# Mutating a nanobody against a bacterial DUF1653 domain-containing protein

The target was a bacterial DUF1653 domain-containing protein: MHEIVVGGLYRHFKGMYYYVKDIAIHSETGEPFVVYQQLYGERKTYIRPLSMFASPVDHEKYPDVKQKERFKLMSGRDKA

The starting nanobody, numbered sequentially along its chain: DVQLVESGGGLVQAGGSLRLSCAASGFTFSDETMYWGRQAPGKGREWVSGIFPDGSKTGYASSVKGRFTISRDNAKNTLYLQMNNLKPEDTALYYCAKLIWETLLGGWRVAFEYWGQGTQVTVSS

Every structure and every effect on binding described here was computed, and none was measured.

## Step 1: p.Gly106Ser

The CDR3 mutation p.Gly106Ser left predicted affinity about the same. Neither glycine nor serine kept a steady contact with the target, so the added hydroxyl apparently had nothing to engage. The starting nanobody remained the parent sequence.

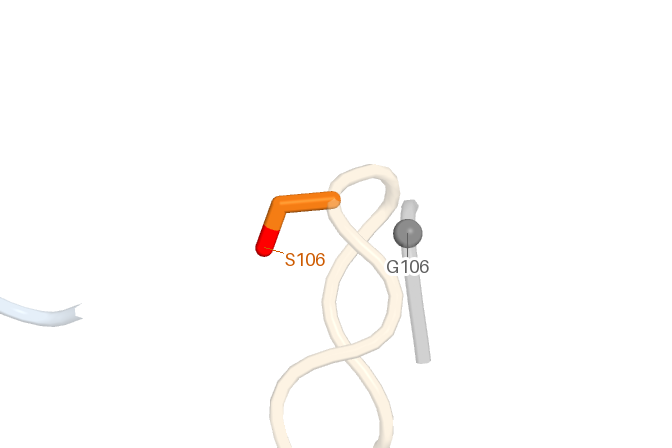
Close-up of p.Gly106Ser with the old binder laid onto the new pose, the old residue gray and the new one orange; target residues, blue in close-ups, are too distant to appear here. Here and below, any dashes link polar atoms that lie close in one sampled model; the text counts only contacts that most of the models share.

## Step 2: p.Gly50Thr

With p.Gly50Thr in CDR2, the nanobody was less likely to bind, by the model. Gly50 had only grazed target Thr29, and the threonine variant could not be placed reliably on the target. A branched side chain may have been too bulky so near that target loop. The mutation was dropped.

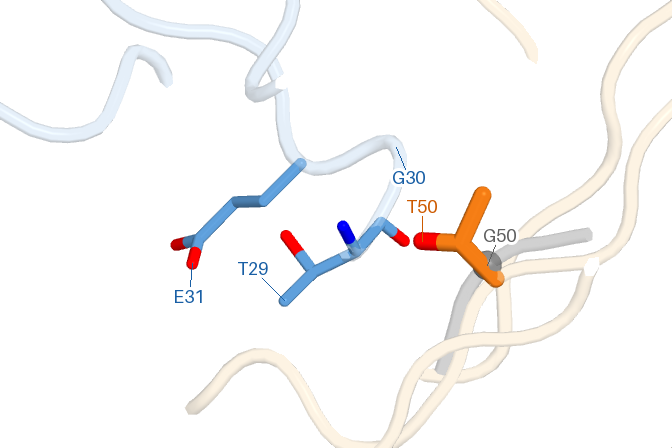
The p.Gly50Thr site beside target Thr29, Gly30 and Glu31.

## Step 3: p.Phe52Leu

Also in CDR2, p.Phe52Leu was predicted to be tolerated. Phe52 had lain across target Ser27, Glu28, Thr29 and Gly30, whereas leucine reached only Ser27. Binder Lys57 also lost its hydrogen bond to the backbone of that serine. A fairly large hydrophobic side chain seemed sufficient even with less coverage, but it brought no gain, and Phe52 stayed.

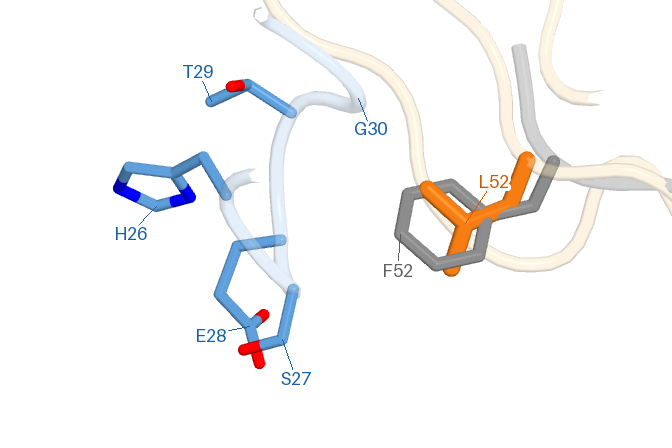
Mutation p.Phe52Leu against the target stretch from His26 to Gly30.

## Step 4: p.Glu113Leu

Predicted affinity rose with p.Glu113Leu in CDR3. The glutamate had rested against target Leu50, while leucine contacted both Leu50 and Ser51 in that helix. A nonpolar side chain probably suited this spot because it could cover the target leucine without pulling a charge out of water.

Elsewhere, binder Tyr35 gained packing and a hydrogen bond with the backbone of target Gly30, and binder Tyr114 met target Met1. This variant became the parent sequence.

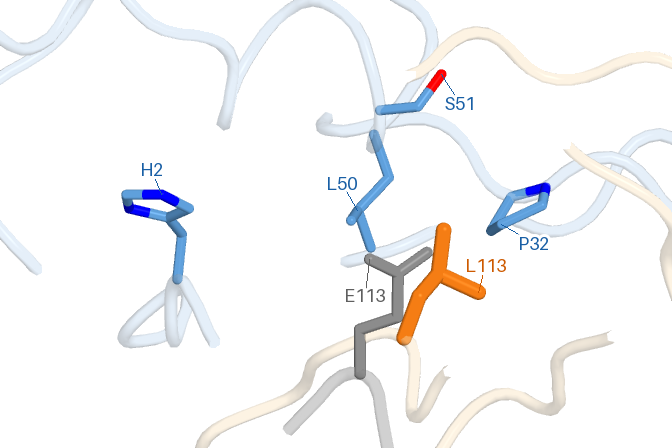
Mutation p.Glu113Leu with target His2, Pro32, Leu50 and Ser51.

## Step 5: p.Lys57Asn

The CDR2 mutation p.Lys57Asn was predicted to be damaging. Lys57 had packed against target Glu28, formed a salt bridge with it and donated a hydrogen bond to the backbone of target Ser27. The asparagine variant had no dependable binding mode. Asparagine is shorter and neutral, so lost reach and charge pairing were plausible causes. Lys57 was retained.

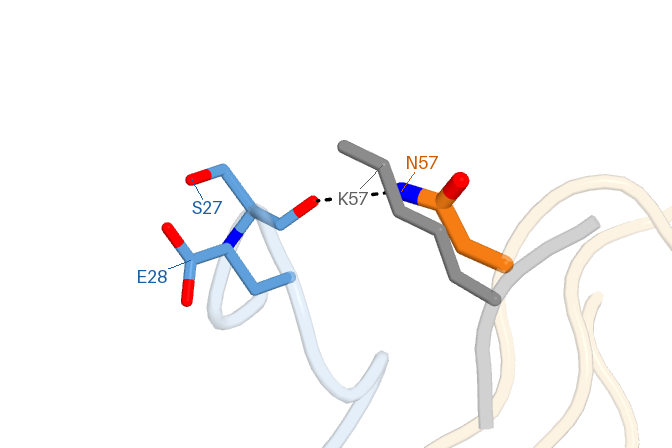
The p.Lys57Asn site next to target Ser27 and Glu28.

## Step 6: p.Gly59Ala

After p.Gly59Ala in CDR2, predicted affinity fell. Glycine had barely reached target Thr29, and alanine made fuller contact with it, while binder Tyr114 came away from target Met1. The methyl group may have nudged the whole nanobody, although the contacts did not clearly explain the loss. The parent sequence kept Gly59.

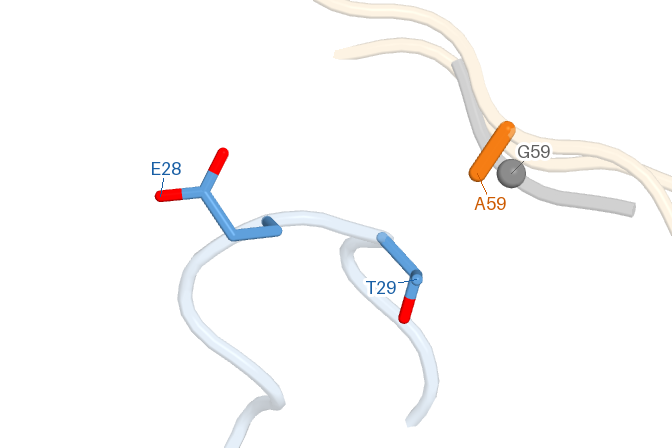
Mutation p.Gly59Ala near target Glu28 and Thr29.

## Step 7: p.Trp108Phe + p.Arg109Val

The CDR3 pair p.Trp108Phe + p.Arg109Val made the nanobody far less likely to bind, by the model. In the parent sequence, Trp108 had leaned on target Val5, and Arg109 had made a backbone-to-backbone hydrogen bond with target Val6 and a salt bridge with target Asp22.

The variant's placement was uncertain, and it was discarded. Valine could not have supplied the salt bridge, but with both positions changed, neither mutation could be blamed alone.

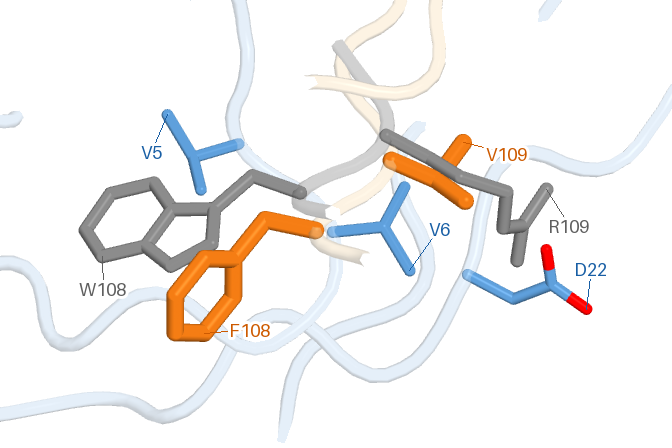
The pair p.Trp108Phe + p.Arg109Val with target Val5, Val6 and Asp22.

## Step 8: p.Phe52Gly

Predicted affinity fell sharply with p.Phe52Gly. The ring had covered target Glu28, Thr29 and Gly30, and without it no convincing complex emerged. Since leucine had been tolerated, the likely requirement was hydrophobic bulk against this loop, aromatic or otherwise. Glycine may also have loosened CDR2. The parent sequence was unchanged.

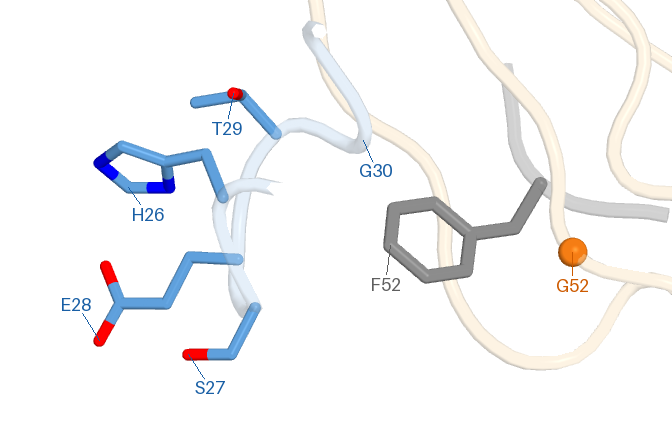
The p.Phe52Gly site alongside target residues His26 to Gly30.

## Step 9: p.Trp108Met + p.Val110Phe

Together, p.Trp108Met + p.Val110Phe were predicted to be tolerated. Methionine took over the tryptophan's contact with target Val5, and phenylalanine sat against target Glu3 and Val5, as valine had. This target strand seemed to accept hydrophobic partners of different shapes.

Binder Leu99 lost contact with target Pro32, while binder Glu102 was no longer near the like charge of target Glu3. Those changes may have offset each other. Neither mutation was carried forward.

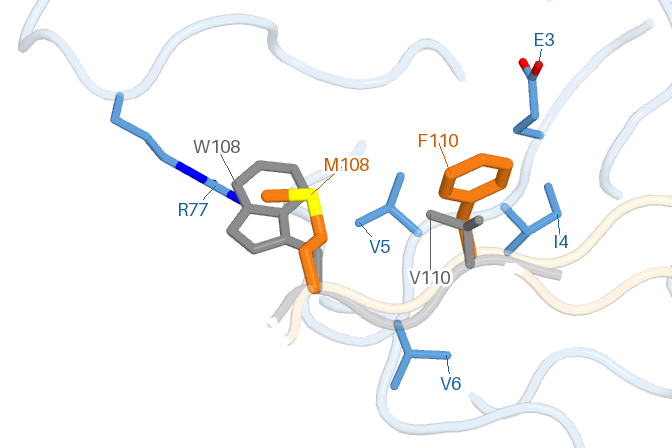
The pair p.Trp108Met + p.Val110Phe with target Glu3 to Val6 and Arg77.

## Step 10: p.Phe52Val + p.Gly59Ile

A nanobody carrying p.Phe52Val + p.Gly59Ile was less likely to bind, by the model. Both positions had faced the target loop around Thr29, but the variant docked differently, with Val52 on target Lys14, Gly15 and Met16, and Ile59 on Met16. Less bulk at 52, more at 59, or both may have spoiled the original fit. The pair was set aside.

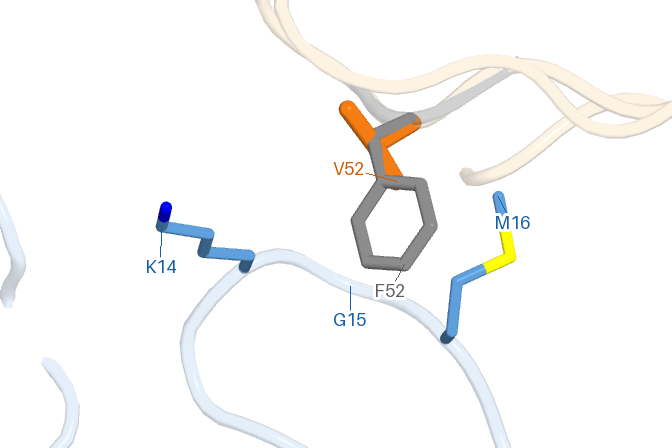
Mutation p.Phe52Val by target Lys14, Gly15 and Met16, with the old binder laid onto the new pose.

## Step 11: p.Leu99Tyr

In CDR3, p.Leu99Tyr was predicted to be severely damaging. Leu99 had made a nonpolar contact with target Pro32, and the tyrosine variant found no trustworthy pose. The longer, rigid side chain and its hydroxyl probably did not fit that space. Leu99 stayed.

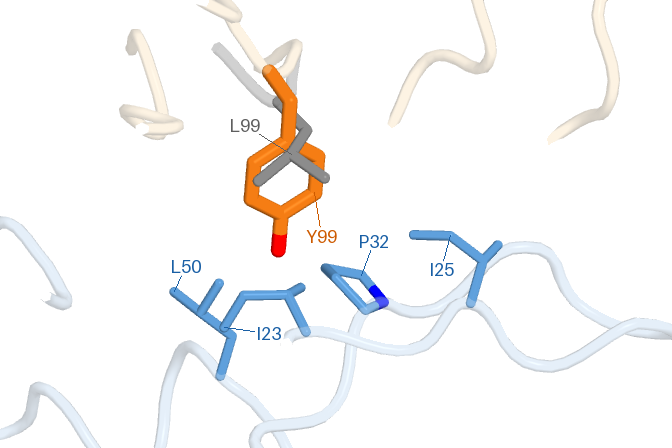
Mutation p.Leu99Tyr laid onto the earlier design's pose, with target Ile23, Ile25, Pro32 and Leu50.

## Step 12: p.Tyr35Asp

The CDR1 mutation p.Tyr35Asp brought a large fall in predicted affinity. Tyr35 had packed against target Gly30 and Pro32 and hydrogen-bonded to the Gly30 backbone. With aspartate, the model could not settle on a complex. The short acid presumably replaced neither the ring's surface nor its reach, and it added negative charge near an already acidic stretch of the target. It was not kept.

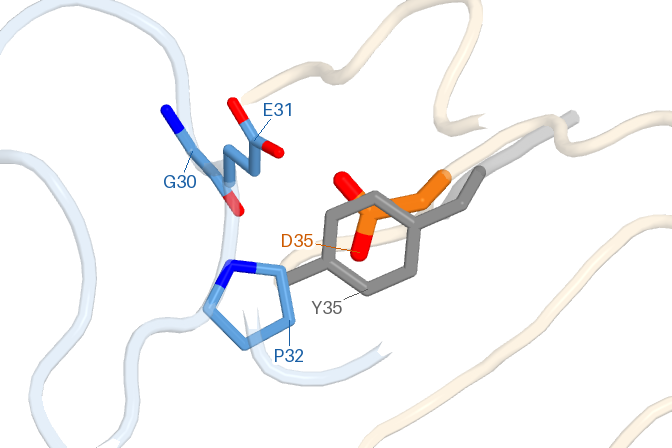
The p.Tyr35Asp site facing target Gly30, Glu31 and Pro32.

## Step 13: p.Leu113Ile

Predicted affinity hardly moved with p.Leu113Ile. Isoleucine touched target Leu50 and Ser51 just as leucine had, although binder Tyr114 lost target Met1. Taken with step 4, this suggested that nonpolar character mattered more here than the position of the branch. The parent sequence retained leucine.

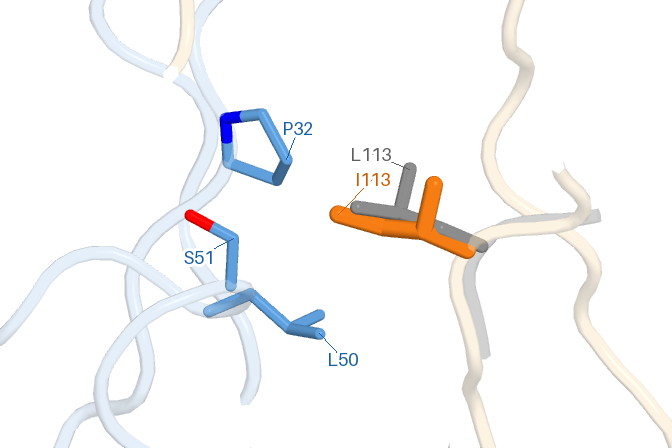
Mutation p.Leu113Ile with target Pro32, Leu50 and Ser51.

## Step 14: p.Trp108Val

With p.Trp108Val, the nanobody was more likely to bind, by the model. Tryptophan had packed against target Val5, whereas valine only brushed it, and binder Leu99 lost its contact with target Pro32. The contacts therefore did not explain the gain. One possibility was that a small, beta-branched residue favored an extended CDR3 backbone beside the target strand. The variant, now carrying Val108 and Leu113, became the parent sequence.

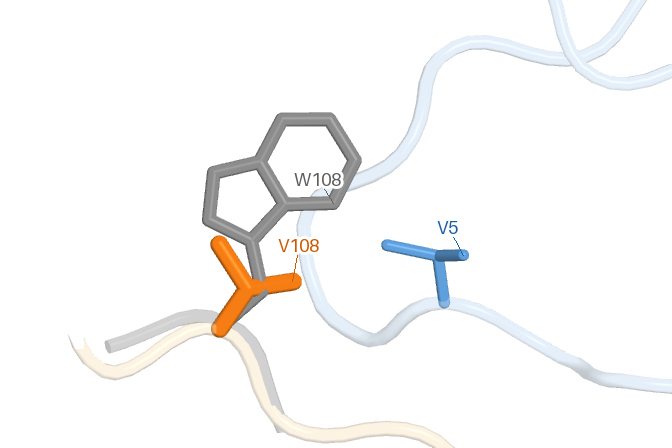
The p.Trp108Val site beside target Val5.

## Step 15: p.Val110Pro

The mutation p.Val110Pro was predicted to be highly damaging. Proline kept valine's contacts with target Glu3 and Val5, and binder Glu102 even moved away from the like-charged Glu3, so the contacts offered no explanation.

The backbone was a more likely cause. Binder Arg109 and Ala111 paired through main-chain hydrogen bonds with target Val6 and Ile4, and a proline between them could have strained that strand-like arrangement. Val110 was retained.

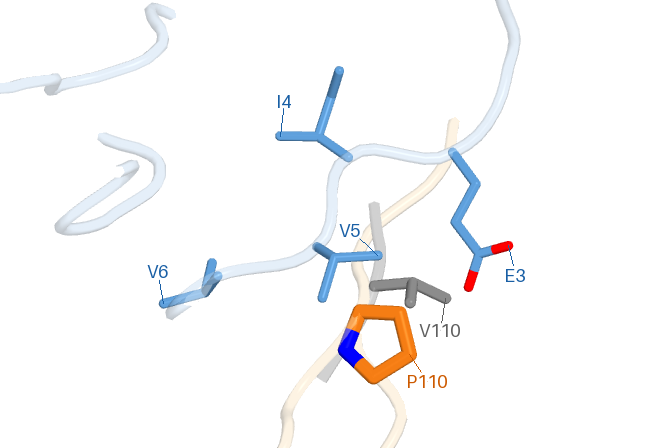
Mutation p.Val110Pro along target Glu3, Ile4, Val5 and Val6.

## Step 16: p.Gly106Ser + p.Phe112Tyr

The combination p.Gly106Ser + p.Phe112Tyr was predicted to be advantageous. Gly106 had lacked a steady partner, but serine lightly touched target Arg77, and binder Leu104 now packed against that arginine too. Phe112 had contacted target Glu3, while tyrosine reached both Met1 and Glu3.

Tyrosine's polar tip may have suited the target's N-terminal end. Serine alone had been neutral in step 1, but in a different parent sequence, so the credit could not be divided. Both mutations entered the parent sequence.

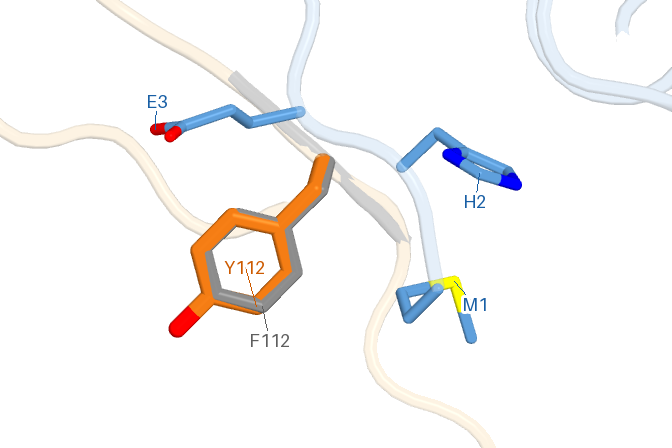
Mutation p.Phe112Tyr with target Met1, His2 and Glu3.

## Step 17: p.Tyr112His

By the model, p.Tyr112His left the nanobody about as likely to bind. Histidine held on to target Met1 but gave up the tyrosine's contact with target Glu3. A smaller polar ring thus seemed adequate here. With nothing gained, Tyr112 stayed.

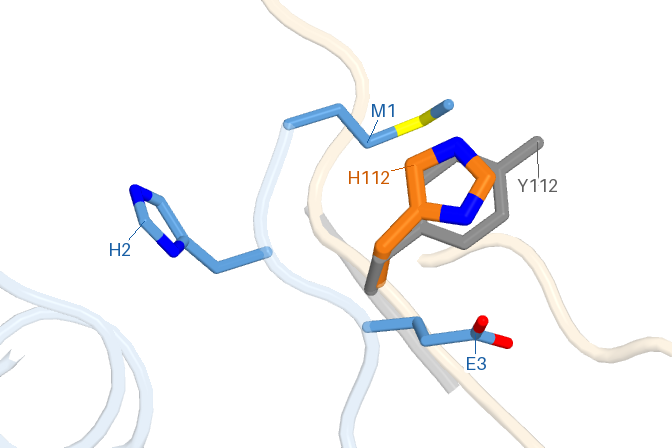
The p.Tyr112His site by target Met1, His2 and Glu3.

## Step 18: p.Phe52Ala + p.Arg109His

Predicted affinity fell steeply with p.Phe52Ala + p.Arg109His. Phe52 had spanned target Ser27 to Gly30, and the Arg109 backbone had bonded to that of target Val6. No reliable pose remained. Lost bulk at 52 would agree with step 8, but the histidine could also have contributed. The pair was rejected.

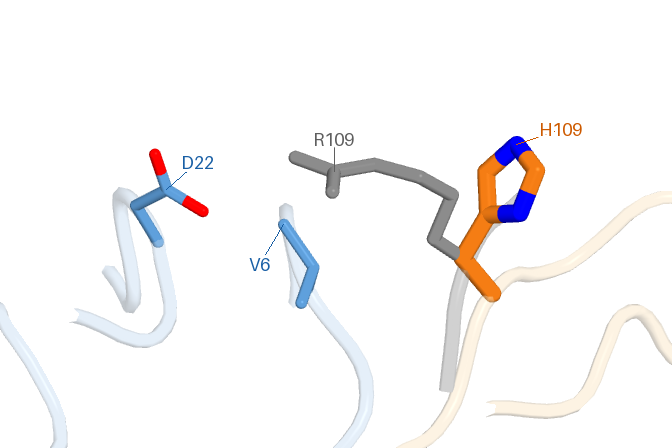
Mutation p.Arg109His near target Val6 and Asp22.

## The best design and what the predictions favored

The best design was the variant from step 16: DVQLVESGGGLVQAGGSLRLSCAASGFTFSDETMYWGRQAPGKGREWVSGIFPDGSKTGYASSVKGRFTISRDNAKNTLYLQMNNLKPEDTALYYCAKLIWETLLSGVRVAYLYWGQGTQVTVSS

It carried p.Gly106Ser + p.Trp108Val + p.Phe112Tyr + p.Glu113Leu. By the model, it was far more likely to bind than the starting nanobody, and its interface was predicted with moderate confidence.

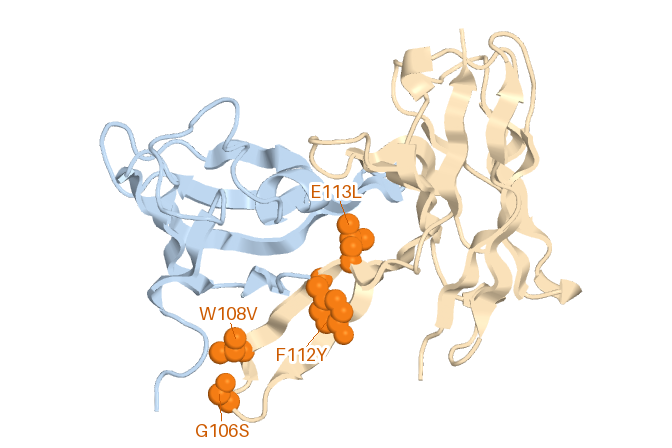
The whole final complex, with the target pale blue, the binder pale orange and the side chains that differ from the start as orange spheres.

Along the target stretch from Ser27 to Pro32, the predictions favored a binder with tyrosine at 35 for packing and hydrogen bonding, a large hydrophobic residue at 52, lysine at 57 opposite target Glu28, and leucine at 99. Framework Trp47 also lay on this stretch, though it was never varied.

Along the target's N-terminal strand, they favored a CDR3 that paired backbone to backbone through positions 109 and 111, with valine over tryptophan at 108, a hydrophobic residue such as valine at 110, and tyrosine or histidine at 112. Binder Trp101, Leu104 and Trp115 added packing but were untested. Against target Leu50 and Ser51, position 113 did best with leucine or isoleucine.

The predictions argued against glutamate at binder position 113, aspartate at 35, asparagine at 57, tyrosine at 99 and proline at 110. They also disfavored stripping the side chain from 52 or enlarging the glycines at 50 and 59. Keeping Arg109 was the cautious choice, since it was only replaced alongside other mutations and predicted affinity fell heavily both times.